The target is a carrier domain-containing protein from Anaerolineae.

Target sequence: MDGKKLRCLRNARRCLANRKGSSIKKKDIKMDKKTIIEKLEKRIVSDILKEPGRTIAFDEALISSGLIDSFSMVDIALIVEDLFDVQIDDAELSADTFDTLDQLADLIQQRL

Starting minibinder: QFYFDLIFEEILDQARRKGWRILRIIERTSDRIELEARNKNGRIYIFIYRLEDGKLRIRIRRIN

The site is a largely helical surface, where the target's hydrophobic Phe71, Met73 and Val74 lie near Ser70 and several aspartates. Residues numbered above 64 always belong to the target, and lower numbers mean the binder unless stated otherwise. Every structure and binding outcome here is computed, and none is measured.

Each variant is compared with the parent sequence, the best design so far, and its substitutions carry forward only if it does better.

## Variant 1

Problem: Helix residue Lys18 salt-bridges to Asp69 and hydrogen-bonds to Ser72, while Phe47 on strand 3 packs against Ser70, Phe71 and Val74. True or false: K18E with F47L would boost predicted affinity.

Solution: False; predicted affinity falls. The pose changes, Glu18 lies near the like-charged Asp75, and Leu47 only grazes Val74. Repulsion and lost packing may both contribute.

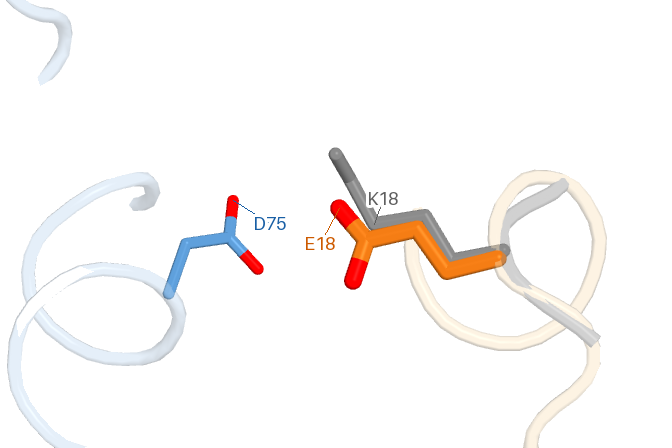
K18E near target Asp75, with the old binder overlaid on the new pose (old side chain gray, new orange, target blue). Only one of the repeated predictions is pictured each time, with dashes for its possible hydrogen bonds; the discussion ignores those that don't recur across predictions.

## Variant 2

Problem: Helix residue Ala15 touches Phe71, and loop residue Trp20 touches Phe71 and Val74. Do A15Y and W20Y make a better or worse binder?

Solution: A far worse one, by prediction, with no reliable pose. Tyr15 may crowd Phe71, or Tyr20 may cover less hydrophobic surface.

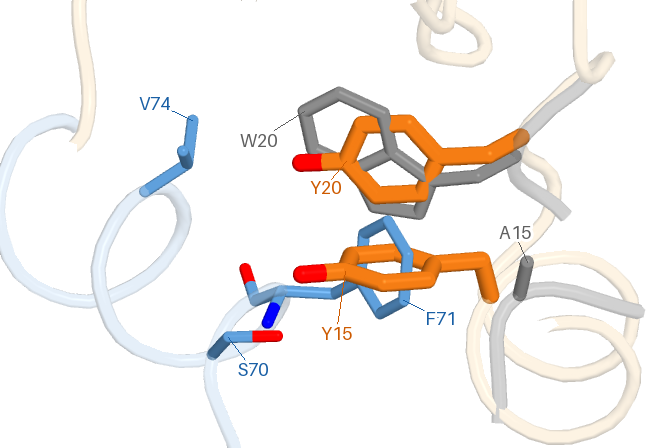
W20Y and A15Y overlaid on the parent pose, beside Ser70, Phe71 and Val74.

## Variant 3

Problem: Ala37 on strand 2 brushes Phe71, and Arg61 on strand 4 rests against Asp90. Would A37V with R61Y lose grip?

Solution: Yes, the modelled grip loosens. Both contacts persist, so they leave the decline unexplained.

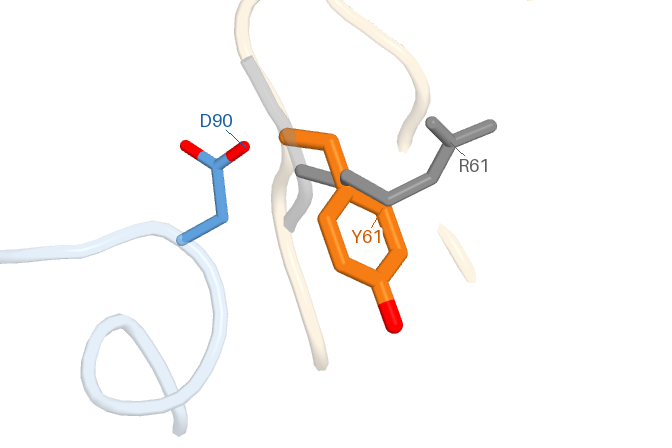
R61Y beside Asp90.

## Variant 4

Problem: Phe47 covers Ser70, Phe71 and Val74. Ile60 on strand 4 packs against Met73, Val74 and Leu93, also pairing backbones with Leu93. Do F47M and I60V strengthen binding?

Solution: No, predicted binding weakens. Neither replacement reaches Val74, and Arg62 loses its backbone hydrogen bond to Asp90. Slimmer side chains probably underfill the interface.

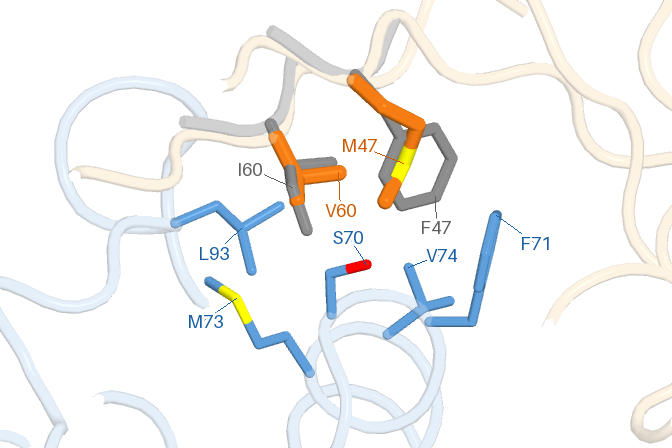
I60V and F47M with Ser70, Phe71, Met73, Val74 and Leu93.

## Variant 5

Problem: On strand 4, Arg59 skims Ala91, Leu93 and Ser94, and Arg62 makes a backbone hydrogen bond to Asp90. Is the R59E, R62Q variant a poorer binder than the parent sequence?

Solution: No, it is predicted to be better, and both substitutions carry forward. Glu59 grazes Leu93 and Gln62 keeps the Asp90 bond, while Ile58 and Ile60 lose backbone bonds to Ala95 and Leu93. These contacts do not explain the gain.

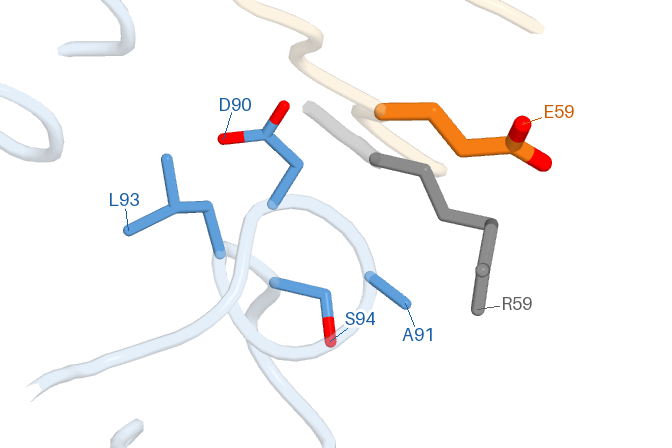
R59E near Asp90, Ala91, Leu93 and Ser94.

## Variant 6

Problem: Ala15 and Trp20 both touch Phe71, and Trp20 also meets Val74. True or false: A15L with W20E would raise predicted affinity.

Solution: False; predicted affinity drops sharply, with no trustworthy pose. Leucine may be too bulky, and glutamate is a poor chemical match for this hydrophobic patch.

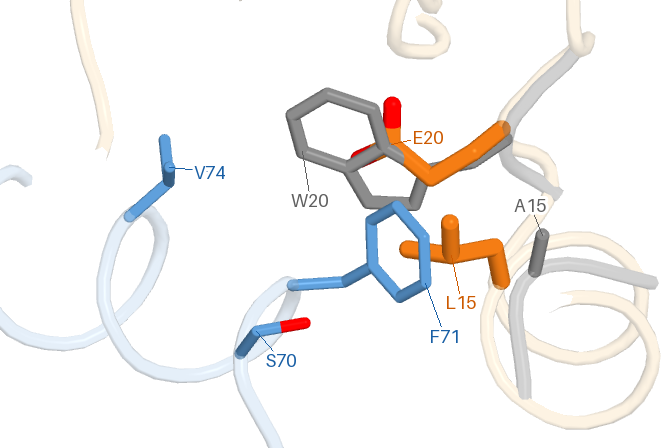
W20E and A15L overlaid on the parent pose, near Ser70, Phe71 and Val74.

## Variant 7

Problem: Tyr45 on strand 3 lies against Val74, and Arg57 on strand 4 salt-bridges to Asp96. Do Y45I and R57K give a better or worse binder?

Solution: A much worse one, as modelled. Both interactions survive, so the cause is unclear, though isoleucine lacks tyrosine's broad ring.

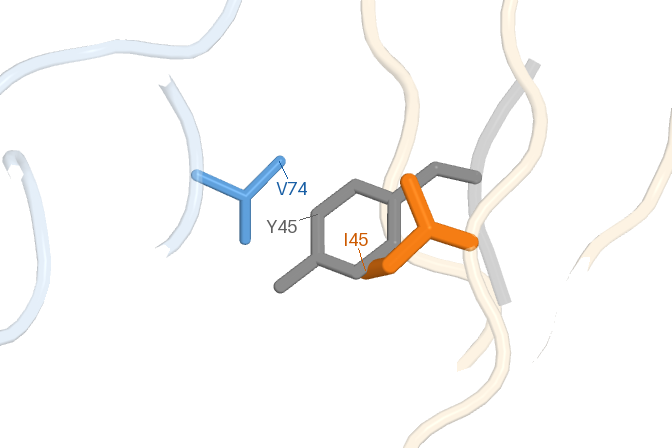
Y45I against Val74.

## Variant 8

Problem: Trp20 and Phe47 both cover Phe71 and Val74, with Phe47 also touching Ser70. Would W20R with F47Y lose grip?

Solution: Yes, the predicted grip loosens greatly, and no dependable pose emerges. Burying a charge or an extra hydroxyl here is probably costly.

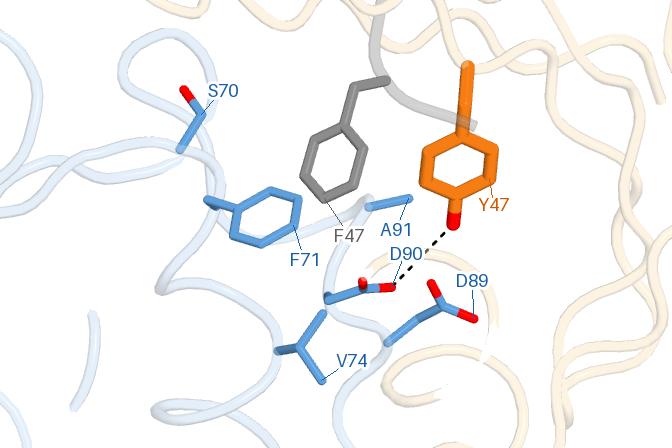
F47Y with Ser70, Phe71, Val74, Asp89, Asp90 and Ala91.

## Variant 9

Problem: Neither Leu35 on strand 2 nor loop residue Asn41 contacts the target consistently. Do L35I and N41R strengthen binding?

Solution: Yes, predicted binding strengthens, and both join the parent sequence. Ile35 packs against Phe71, Arg41 lies along Leu78 and salt-bridges to Asp82, and Trp20 gains a hydrogen bond to Asp75. Arginine's long chain and positive tip seem suited to this mixed hydrophobic and acidic edge.

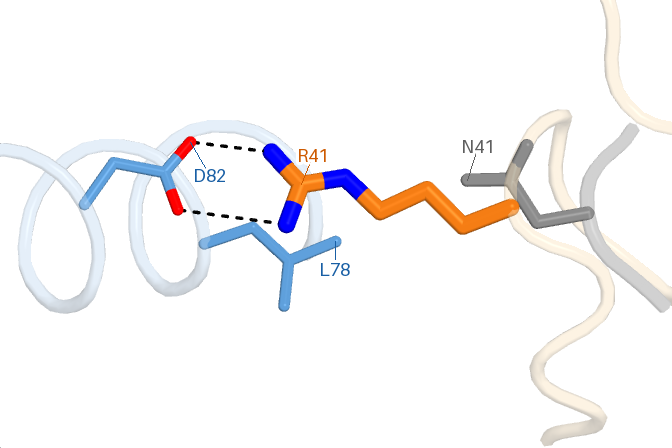
N41R with Leu78 and Asp82.

## Variant 10

Problem: Lys18 engages Asp69 and Ser72, whereas loop residue Thr29 has no stable contact. Is the K18N, T29S variant a poorer binder?

Solution: No, it is predicted to be equivalent, so the parent sequence stays. Asn18 hydrogen-bonds to Asp69 and Ser72 and touches Phe71, perhaps offsetting the lost salt bridge. Ser29 stays uninvolved, and Ile60 loses Met73.

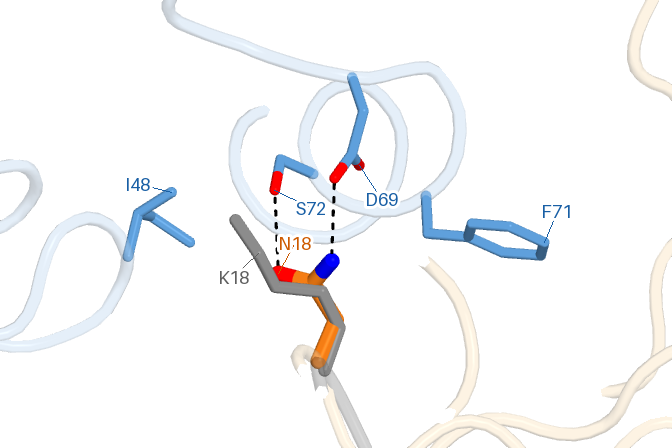
K18N with the target's Ile48, Asp69, Phe71 and Ser72.

## Variant 11

Problem: Arg28 on strand 1 has no lasting target contact, and Ile58 on strand 4 packs against Ser70. True or false: R28H with I58T would boost predicted affinity.

Solution: False; predicted affinity stays level. His28 remains uninvolved and Thr58 only brushes Ser70, but Ile60 now packs there, possibly compensating.

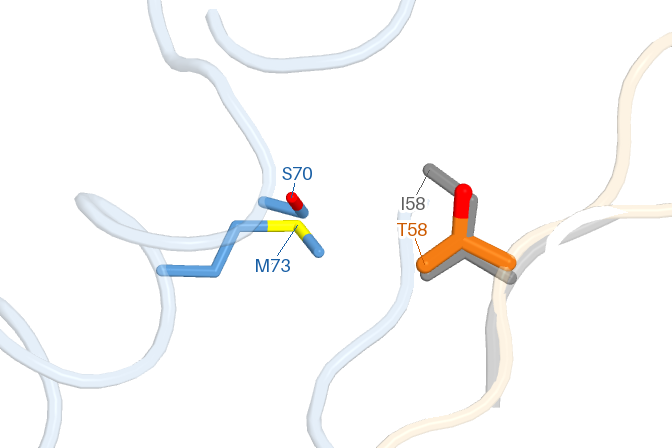
I58T near Ser70 and Met73.

## Variant 12

Problem: Arg41 engages Leu78 and Asp82, and Gln62 bonds to Asp90 through its backbone. Do the reversions R41N and Q62R make a better or worse binder?

Solution: A worse one, by prediction. Asn41 loses both contacts and Trp20 loses its Asp75 bond, although Arg62 keeps Asp90 and Arg57 regains its Asp96 salt bridge. This supports a role for Arg41 without isolating it.

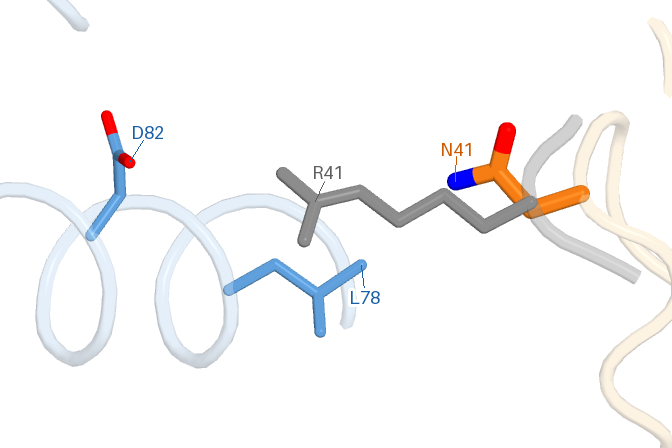
R41N near Leu78 and Asp82.

## Variant 13

Problem: Asn39 on strand 2 lightly touches Val74 and Leu78, and Arg61 now only skims Asp90. Would N39I with R61Y lose grip?

Solution: Yes, the modelled grip is far looser, with no reliable pose. Such slight contacts explain little. Both R61Y variants decline, suggesting that losing a positive charge near Asp90 may matter.

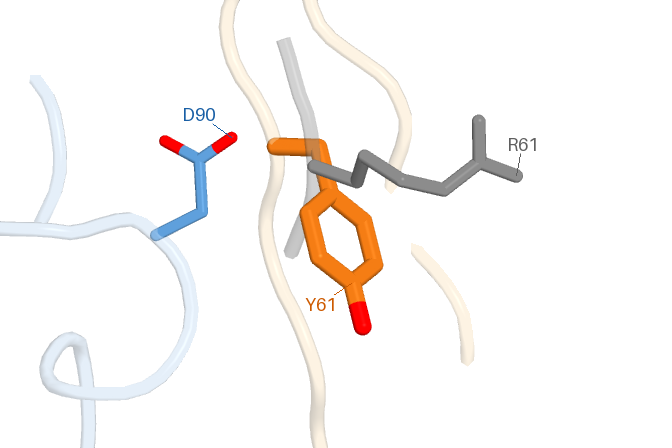
R61Y overlaid on the parent pose, beside Asp90.

## Variant 14

Problem: Phe47 spans Ser70, Phe71 and Val74, and Gln62 makes a backbone bond to Asp90. Do F47L and Q62R strengthen binding?

Solution: No, predicted binding is much weaker. Arg62 keeps the bond, but Leu47 holds only Phe71, and Trp20 loses its Asp75 bond. Leucine probably cannot cover what the ring does.

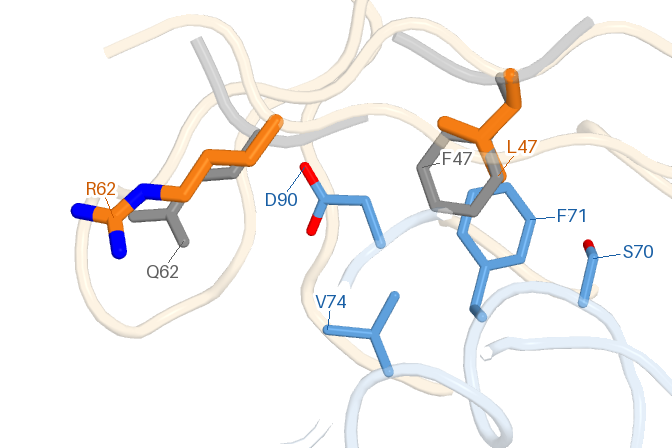
F47L and Q62R with Ser70, Phe71, Val74 and Asp90.

## Variant 15

Problem: Tyr49 on strand 3 packs against and hydrogen-bonds to Ser70, while Gln62 bonds to Asp90. Is the Y49H, Q62K variant a poorer binder?

Solution: Yes, far poorer by prediction, with no credible pose. Histidine may fall short of Ser70, or position 62 may disfavor a positive charge.

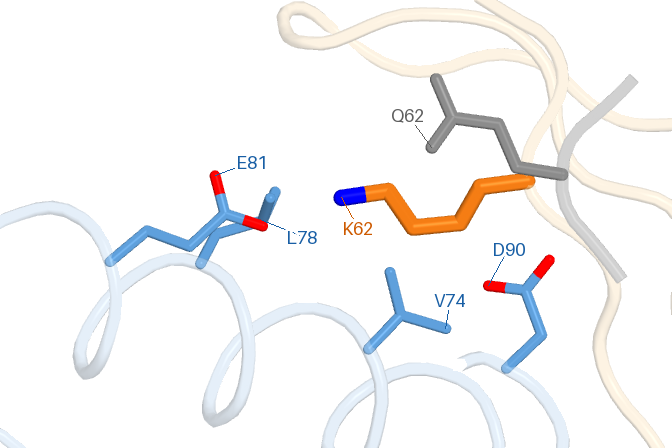
Q62K overlaid on the parent pose, with Val74, Leu78, Glu81 and Asp90.

## Variant 16

Problem: Lys18 engages Asp69 and Ser72, while Arg57 has no persistent contact in this parent sequence. True or false: K18N with R57E would raise predicted affinity.

Solution: False; predicted affinity holds steady. Asn18 again bonds to Asp69 and Ser72 and touches Phe71, while Ile60 loses Met73. Glu57 makes no stable contact, which may be why the charge reversal is tolerated.

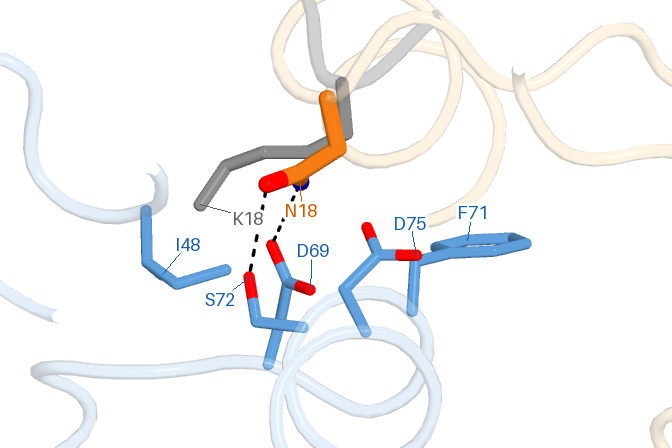
K18N with the target's Ile48, Asp69, Phe71, Ser72 and Asp75.

## Variant 17

Problem: Arg43 on strand 3 lies along Leu78 and salt-bridges to Glu81. Ile60 packs against Met73, Val74 and Leu93. Do R43Q and I60A give a better or worse binder?

Solution: A far worse one, as computed. Gln43 merely grazes Leu78, and Ala60 holds only Leu93, adding a backbone bond. Tyr45 and Arg61 pick up packing, but the links from Trp20 to Asp75, Arg41 to Asp82 and Gln62 to Asp90 vanish. Lost charge and lost bulk probably both hurt.

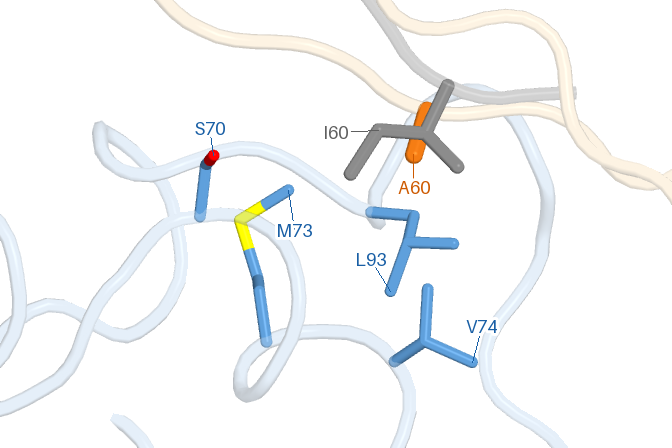
I60A with Ser70, Met73, Val74 and Leu93.

## Variant 18

Problem: Lys18 holds Asp69 and Ser72, and Tyr45 rests on Val74. Would K18P with Y45W lose grip?

Solution: Yes, the predicted grip loosens. Pro18 makes no lasting contact, though Arg17 takes over Asp69 and Ser72. Trp45 keeps Val74, but Arg43 loses Leu78 and Glu81. Proline may strain the helix, or tryptophan may displace Arg43.

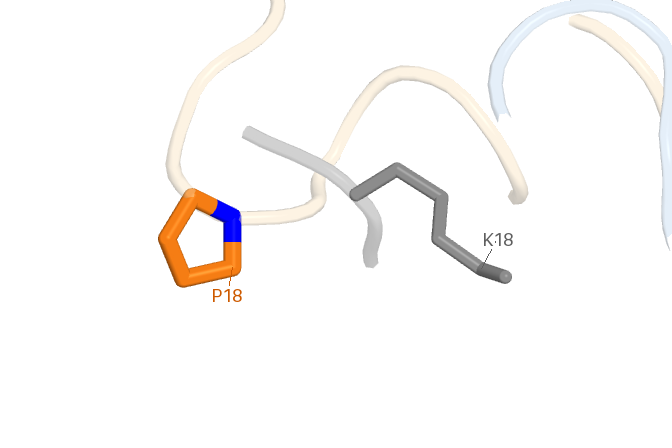
K18P, with the old binder overlaid on the new pose and no target residue close enough to draw.

## Variant 19

Problem: Ala15 touches Phe71, and Ile60 contacts Met73, Val74 and Leu93. Do A15M and I60G strengthen binding?

Solution: No, predicted binding is far weaker, and the pose is uncertain. Methionine may crowd Phe71, while glycine removes the side chain that packs at position 60.

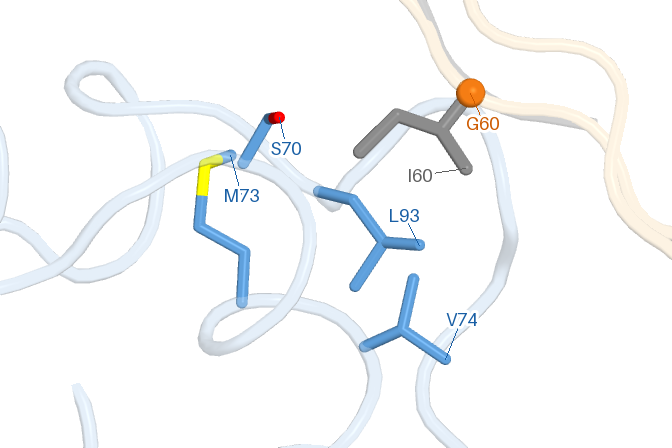
I60G overlaid on the parent pose, with Ser70, Met73, Val74 and Leu93.

## The final design

Variant 9 is the best overall, carrying L35I, N41R, R59E and R62Q. It is predicted to bind far better than the starting design, with a confidently modelled interface.

Final sequence: QFYFDLIFEEILDQARRKGWRILRIIERTSDRIEIEARNKRGRIYIFIYRLEDGKLRIEIRQIN

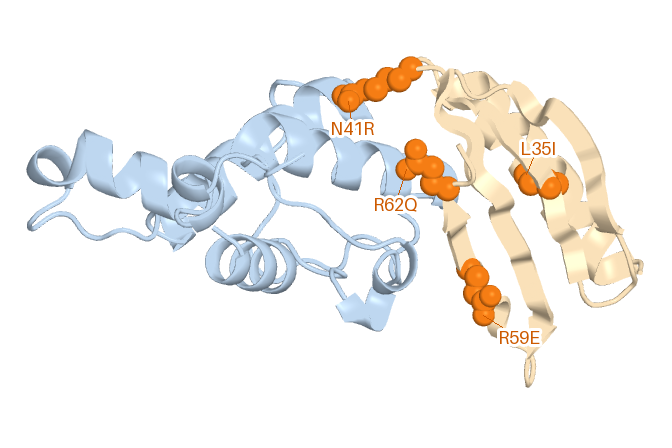
The final complex, with the target pale blue, the binder pale orange and changed side chains as orange spheres.

Because substitutions come in pairs, individual preferences are inferences. The predictions favor a hydrophobic core over the target's Phe71, Met73 and Val74: aromatic Trp20, Tyr45 and Phe47, branched Ile11, Ile35 and Ile60, and a small Ala15. Around it, they favor Tyr49 bonding to Ser70, lysine or asparagine at 18 for Asp69 and Ser72, and Arg41 and Arg43 reaching across Leu78 to Asp82 and Glu81. Glu59 and Gln62 are favored as a pair, without a clear structural reason.

The predictions disfavor bulk at 15, glutamate or proline at 18, tyrosine at 61, smaller side chains at 47 or 60, and replacing Trp20, Tyr45 or Tyr49.